The target is a cyclic nucleotide-binding domain-containing protein from Chloroflexota.

Target sequence: MPGLKELLCRLPLFKGLESEDLDLLTELFHLETYARNALIFKQGDPADRLFVLLKGRVEIRFKPYDGEAWTVTTIEKGGIFGWSAALGRKSYTSCAICVGECEALHVEGALLRKLIDEHPKTGVILLDRLATVIAERLRNTHAHVVGLLQEGMAAQTER

Starting nanobody, numbered sequentially: QVQLVESGGGLVQPGGSLRLSCAASGSIFSDNLRGWYRQAPGKQRELVAHILSTGNTNYADSVKGRFTISRDNAKNTVYLQMNSLKPEDTAVYYCNETALLVIIGIADPGENYTSWGQGTQVTVSS

Folding the sequences together gives this model.
């Protein structure tokens, strides 16, 4: 897709990566447009893809036991959702729904984990970037979030 | 690990009121979902009310208008004000905290990110 590499290099997650690293990511990421109110994934669905939101807003909805899923947070442009897939979990732990029309990059979680394992220099940078994105939202220490991601992604790769 | 301590349960007549408290101690994530659940004899545990760190609330239909959940972030305490109590409200009430990290799929529920209290009995009888 023309311009995907240029798009990636402008995103905070990928900004400053070397050209060779961006080439690898361009092969793995796919662009998709979603209609307003599109249900990108449901709580309990097989967790296969991680997403980076480019346009629009995505609500994360959760139902702990009974009743309808309730919005617990909102993903804005540049935000990441679908973490269950990146960490190799069997199913999504929440629902993701577009508020209006959305545009997102997505990647298979298994392929992302393989890239990180096979390209350790790039992997360290990407894990740090992923941890930074989520740590700002959750006010956790950066090191703690990096540890969670490394543990989850390494455990799945070794199996 | 977060530890949750409930208080305020007891025996009360129909139409009465009780106020439950749930104090949290230990490492507390600022972005979390806290709530009250209940389990009556022979029934499954059900949501009563929950409150986001932002203050947004949700209630089970059976308690809307009668129960109010609130939080005092400075004291790390969540409250459930229960008014107009009915015999059907008789149950063990549990407080819960779940870190947003669990909900978005980064952390496992069975670690330092999900906690339950031991429960407090509420009995509504004439």

All structures here are computed, so every effect on binding is a prediction, not a measurement.

## Candidate 1: G105F

Gly105, in the binder's CDR3, hydrogen-bonds through its backbone to target Arg89 and Thr93. With phenylalanine here, predicted affinity is far lower, and no reliable pose emerges. Glycine probably allows a close approach, or a backbone turn, that a residue with a side chain cannot match.

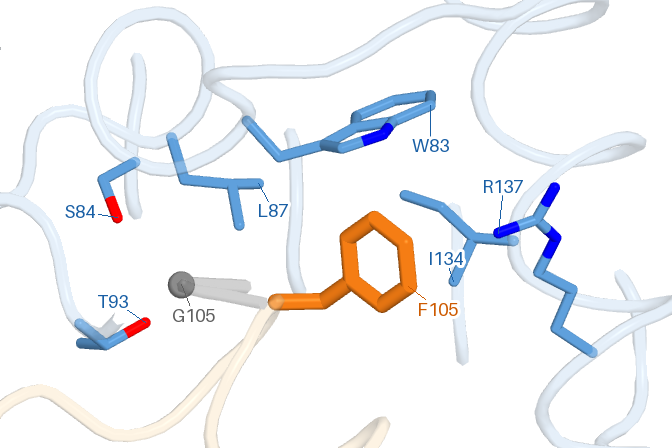
G105F near Trp83, Ser84 and Thr93, with the old side chain gray, the new one orange and target residues blue. Throughout, dashed lines are the polar contacts of just the one model drawn; some don't hold up in repeat predictions, and the text doesn't count them.

## Candidate 2: N56D/G105V

Binder Asn56, in CDR2, has no stable target contact, while Gly105 bonds to target Arg89 and Thr93. The modelled interface deteriorates sharply, leaving the binding mode uncertain. Losing the glycine is the likelier cause, although the new aspartate is not tested separately.

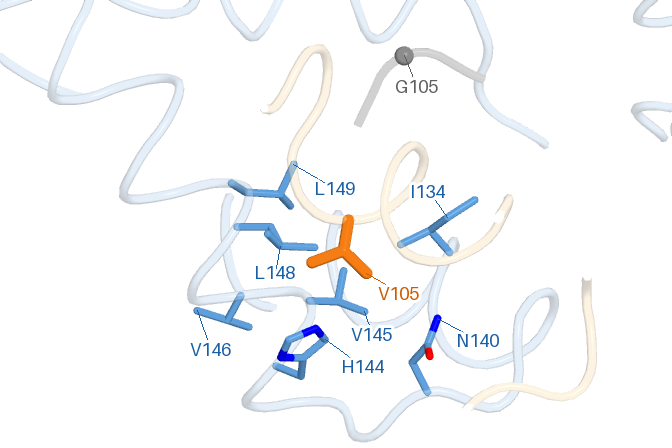
G105V, laid onto the earlier design's pose, near target Ile134, His144 and Leu148.

## Candidate 3: S30A/I106N

Binder Ser30, in CDR1, grazes target Leu138 and Arg139. Ile106, in CDR3, rests against target Trp83, Leu87, Ile134 and Leu148, and its backbone bonds to Arg89. This candidate is far inferior by the score and finds no dependable pose. A polar amide is probably ill suited to that hydrophobic patch, though S30A may contribute.

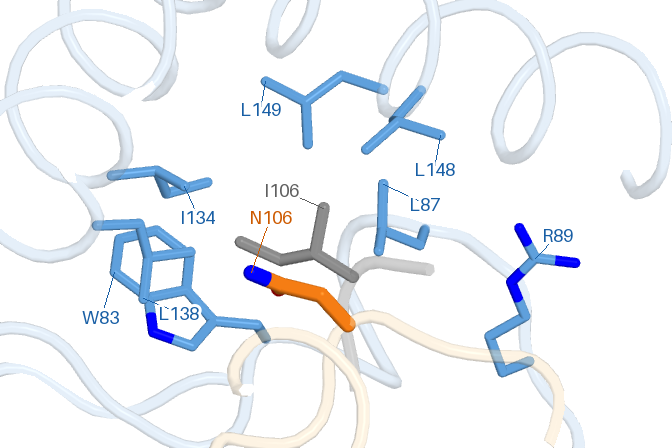
I106N among target Trp83, Leu87, Ile134 and Leu148.

## Candidate 4: T114I

Thr114, late in the binder's CDR3, makes no lasting contact with the target. Predicted affinity is higher with isoleucine, and this candidate becomes the baseline.

Ile114 has no steady partner in this model either. Elsewhere, binder Asp31 engages target Arg139 and binder His50 bonds to the backbone of target Thr71, while Gly105 loses its bond to Arg89. The benefit may be indirect, through how the loop sits.

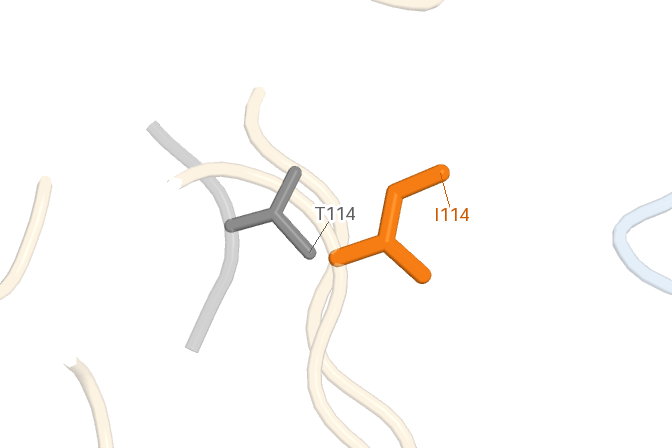
T114I, with no target residue close enough to draw.

## Candidate 5: I106L

Binder Ile106 lies against target Trp83, Leu87, Ile134 and Leu148. The modelled interface improves, and I106L joins T114I in the baseline.

Leucine gives up Leu148 but keeps the other partners and the backbone bond to Arg89. Neighbouring Gly105 gains a backbone-to-backbone bond with target Ser84. Moving the branch point away from the main chain may let the loop settle without sacrificing hydrophobicity.

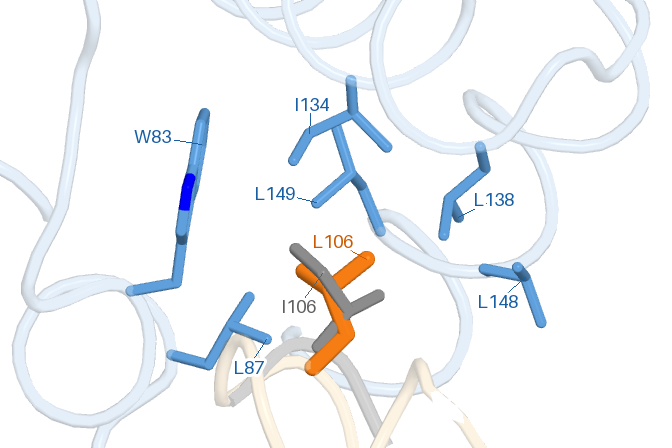
I106L beside target Trp83, Leu87 and Ile134.

## Candidate 6: F29W/D108G

Binder Phe29, in CDR1, brushes target His144, and Asp108, in CDR3, forms a salt bridge with target Arg89. The pair is inferior to the baseline by the score. Trp29 only skims target Leu148, and Gly108 hardly reaches Arg89. The missing charge pair is a plausible cause, but the swaps cannot be separated.

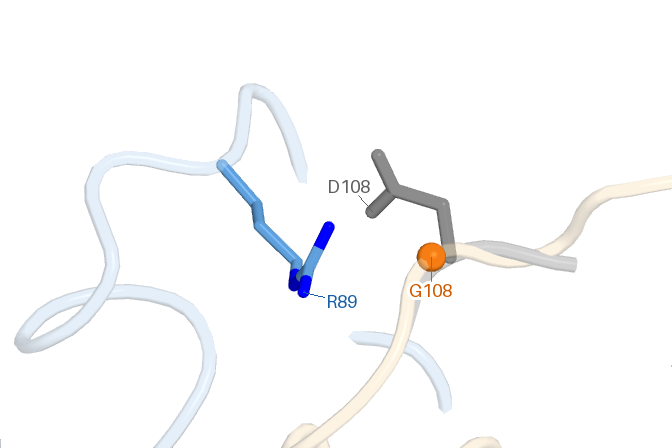
D108G beside target Arg89.

## Candidate 7: D31Y

Asp31, in the binder's CDR1, leans on target Leu138. Tyrosine leaves predicted affinity lower. Its ring touches both Leu138 and Arg139, and binder Val102 gains contact with target Phe62, so the contacts do not explain the decline.

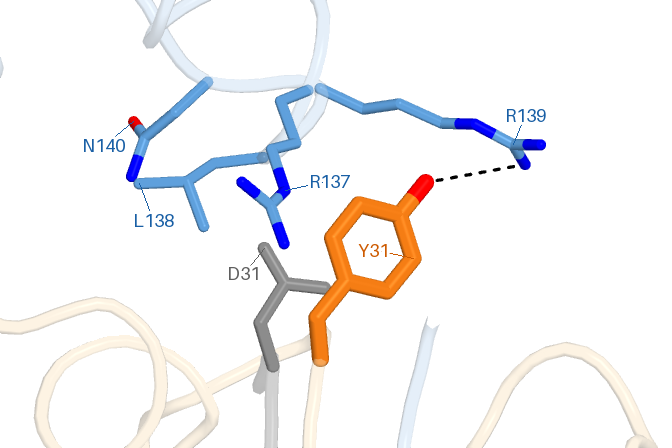
D31Y near target Leu138 and Arg139.

## Candidate 8: I103M

Binder Ile103, in CDR3, sits against target Phe62 and Val72, with a backbone bond to Ser94. The modelled interface deteriorates severely.

Methionine retains those partners, but other contacts disappear: binder Leu33 with target Val72, His50 with Thr71, and Leu106 with Leu87. Isoleucine's compact, branched shape may brace the surrounding interface better than a flexible chain can.

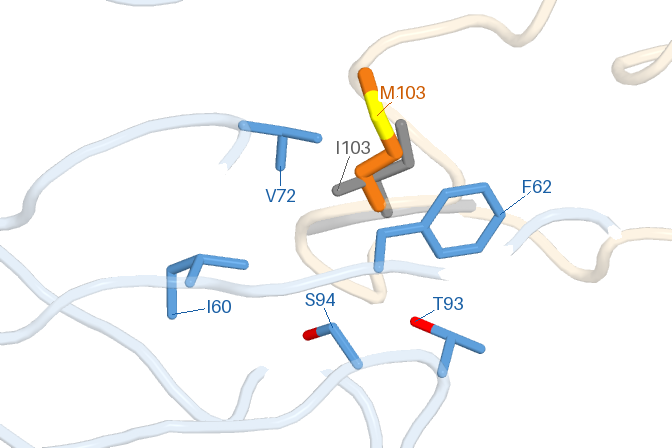
I103M near target Phe62, Val72 and Ser94.

## Candidate 9: I103L/I104F

Binder Ile103 contacts target Phe62, Val72 and Ser94, and its neighbour Ile104 touches target Leu138. Together the swaps give lower predicted affinity.

Leu103 keeps the same partners, and Phe104 adds target Thr73, Ile134 and Arg137, yet Gly105 loses its bond to Ser84. Either swap could be nudging the loop out of place.

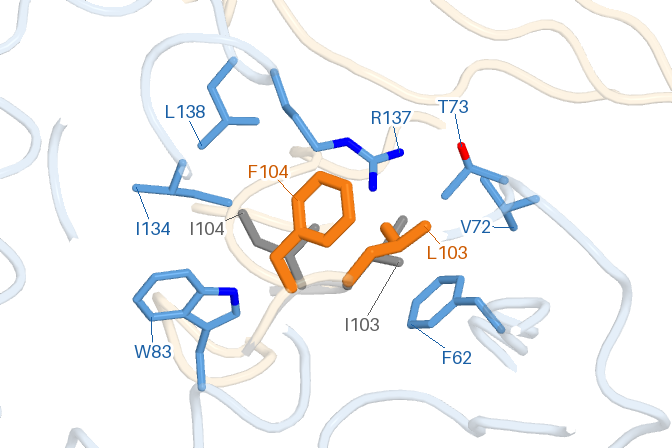
I103L/I104F among target Phe62, Val72, Ile134 and Leu138.

## Candidate 10: G105I

In the baseline, the backbone of binder Gly105 bonds to target Ser84 and Thr93. The isoleucine candidate is greatly inferior by the score, with no trustworthy pose. This single swap strengthens the inference that the site has little room for a side chain.

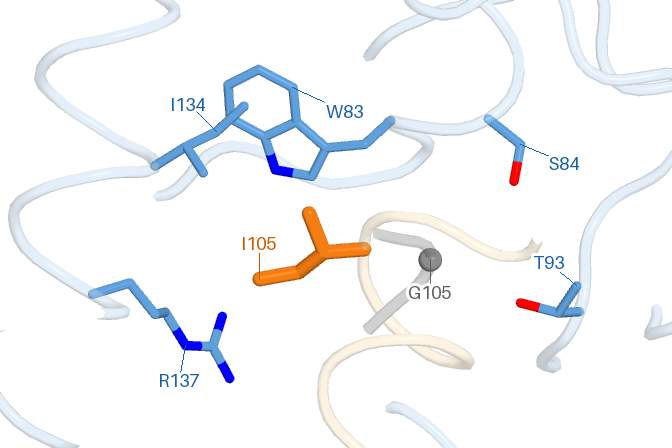
G105I near target Trp83, Ser84 and Thr93.

## Candidate 11: L33F/G105D

Binder Leu33, in CDR1, contacts target Val72, and Gly105 bonds to target Ser84 and Thr93. Predicted affinity is much lower.

Phe33 shifts to target Phe62, and Asp105 forms hydrogen bonds with target Trp83, Ser84 and Thr93, while binder His50 loses Thr71. The new bonds may not repay the cost of burying a charge and replacing glycine, though L33F could share the blame.

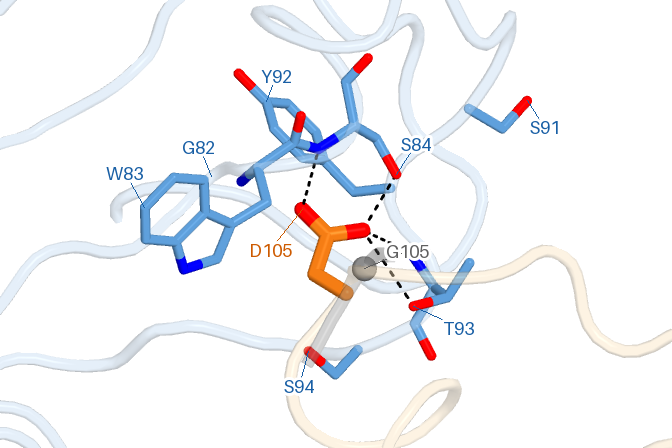
G105D among target Trp83, Ser84, Tyr92 and Thr93.

## Candidate 12: L52F

Leu52, in the binder's CDR2, only just reaches target Val72. With phenylalanine, the modelled interface deteriorates markedly.

The ring presses on Val72 and binder Ile103 gains a bond to target Thr93, but binder Leu33, His50 and Asn96 lose target Val72, Thr71 and Pro64, respectively. The extra bulk probably pushes this face of the nanobody away from the target strand.

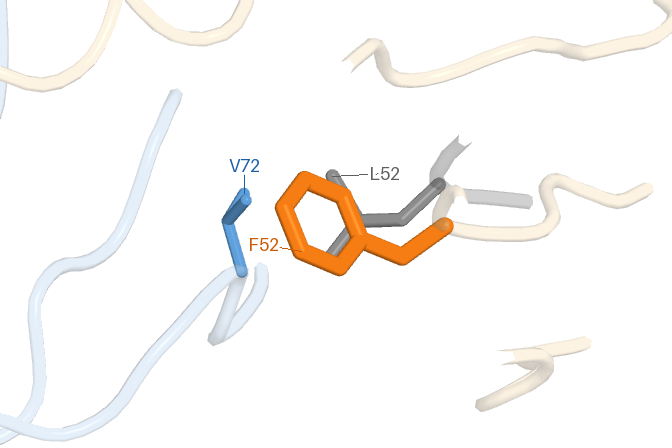
L52F beside target Val72.

## Candidate 13: L106Y

Binder Leu106 nestles against target Trp83, Leu87 and Ile134. Tyrosine is inferior by the score. It keeps these partners and reaches target Leu138, which binder Leu100 and Ile104 no longer touch. The larger ring seems to displace its own neighbours.

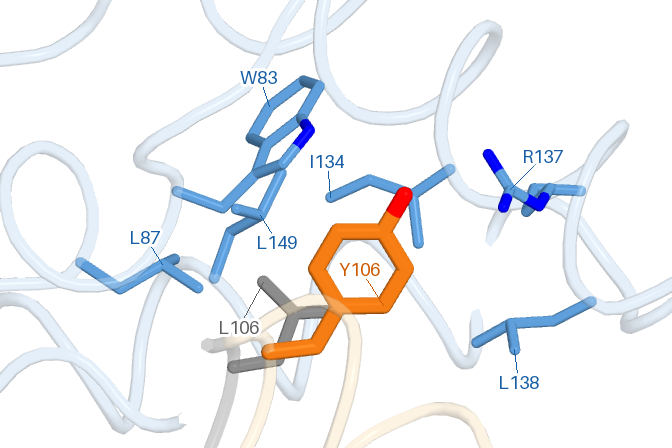
L106Y among target Trp83, Leu87, Ile134 and Leu138.

## Candidate 14: T54P/A99P

Neither Thr54, in the binder's CDR2, nor Ala99, in CDR3, touches the target consistently. Predicted affinity is higher, and both prolines enter the baseline.

They make no steady contacts themselves, but binder Asn56 now bonds to the backbone of target Val72, and the backbones of Ile103 and Gly105 bond to target Thr93 and Arg89, respectively. Gly105 loses Ser84, Leu106 loses Leu87, and Asp108 no longer lies against Arg89. Proline restricts backbone motion and may hold the loops in a favorable shape, although neither swap can be credited alone.

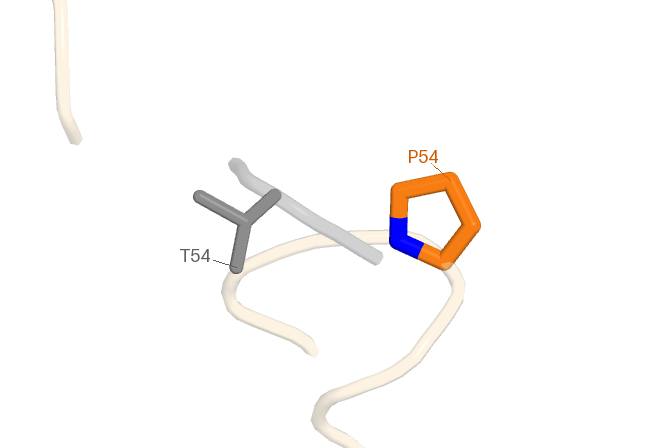
T54P, with the old binder laid onto the new pose and no target residue close enough to draw.

## Candidate 15: N56S/A107L

Binder Asn56 bonds to the backbone of target Val72, and Ala107, in CDR3, grazes target Arg89. Predicted affinity is essentially unchanged, so the baseline stays. Serine preserves the hydrogen bond, and Leu107 only brushes target Arg89 and Leu148. Both positions appear to allow some latitude.

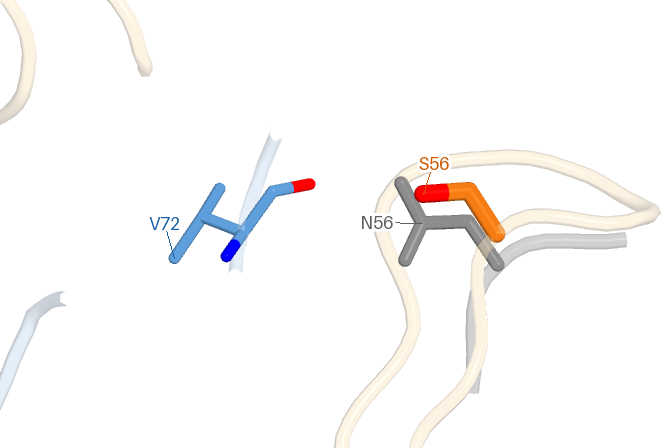
N56S beside target Val72.

## Candidate 16: G105D/L106Y

Binder Gly105 bonds to target Arg89, and Leu106 contacts target Trp83 and Ile134. The modelled interface deteriorates drastically, and no convincing pose remains. Each swap has already appeared in an inferior candidate, and together they probably crowd the same short stretch of loop.

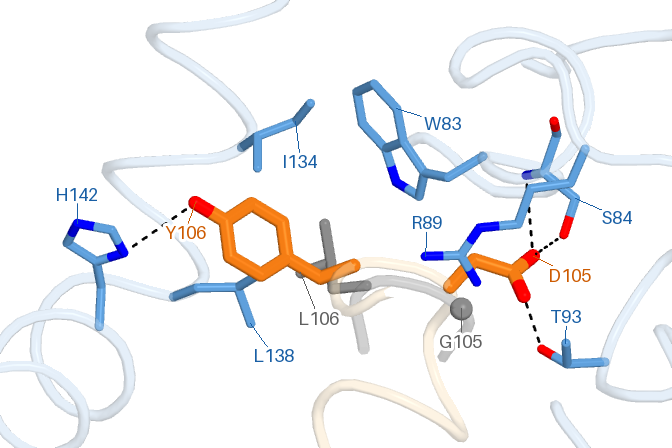
G105D/L106Y near target Trp83, Arg89, Thr93 and Ile134.

## Candidate 17: D31S/T98V

Binder Asp31 has no stable contact in this baseline, while Thr98, in CDR3, rests on target Phe62. The result is far inferior by the score.

Ser31 skims target Arg139 and Val98 keeps Phe62. Binder Leu33 moves from Val72 to Phe62, and framework Tyr37 and Leu47 lose target Pro64 and Trp70. Despite a few new contacts, the shifted fit appears less favorable, and which swap causes it is unresolved.

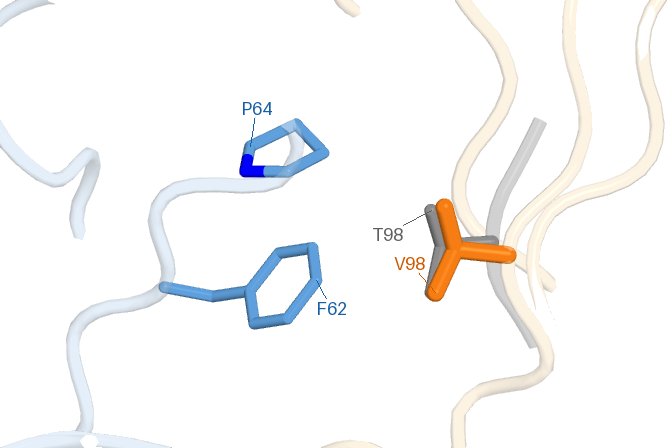
T98V near target Phe62 and Pro64.

## What the target wants

The best design is candidate 14, carrying T54P/A99P/I106L/T114I. Its predicted affinity is far higher than that of the starting nanobody, and its interface is modelled with confidence.

Final sequence: QVQLVESGGGLVQPGGSLRLSCAASGSIFSDNLRGWYRQAPGKQRELVAHILSPGNTNYADSVKGRFTISRDNAKNTVYLQMNSLKPEDTAVYYCNETPLLVIIGLADPGENYISWGQGTQVTVSS

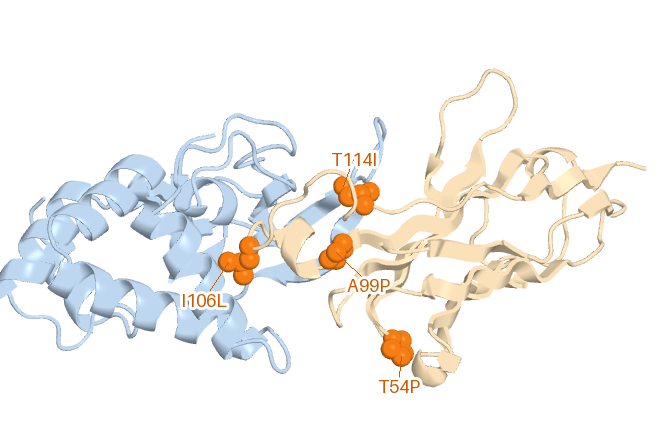
The final complex, with the target pale blue, the binder pale orange and the changed side chains as orange spheres.

The predictions favor a CDR3 that combines backbone hydrogen bonds with medium-sized aliphatic side chains. Binder Val102, Ile103 and Gly105 supply the bonds to target Thr93, Ser94 and Arg89. Position 105 does best as glycine, since every candidate replacing it fares far worse. Position 103 prefers isoleucine against target Phe62 and Val72, and position 106 prefers leucine against Trp83 and Ile134.

A second surface centres on the target's stretch from Phe62 to Val72. Binder Tyr37, Arg45, Leu47 and Trp116 cover Pro64, Tyr65 and Trp70, and Ile114 now contacts Phe62 and Pro64. Polar side chains at binder positions 50, 56 and 58 bond to the backbone of target Thr71 and Val72. The proline pair at 54 and 99 is favored without touching the target steadily.

The models argue against aromatic rings at binder positions 31, 52 and 106, methionine at 103 and, less conclusively, a small polar residue at 106 or removal of the charge at 108. Added contacts at one residue are a poor guide, because they often come at the expense of those its neighbours already make.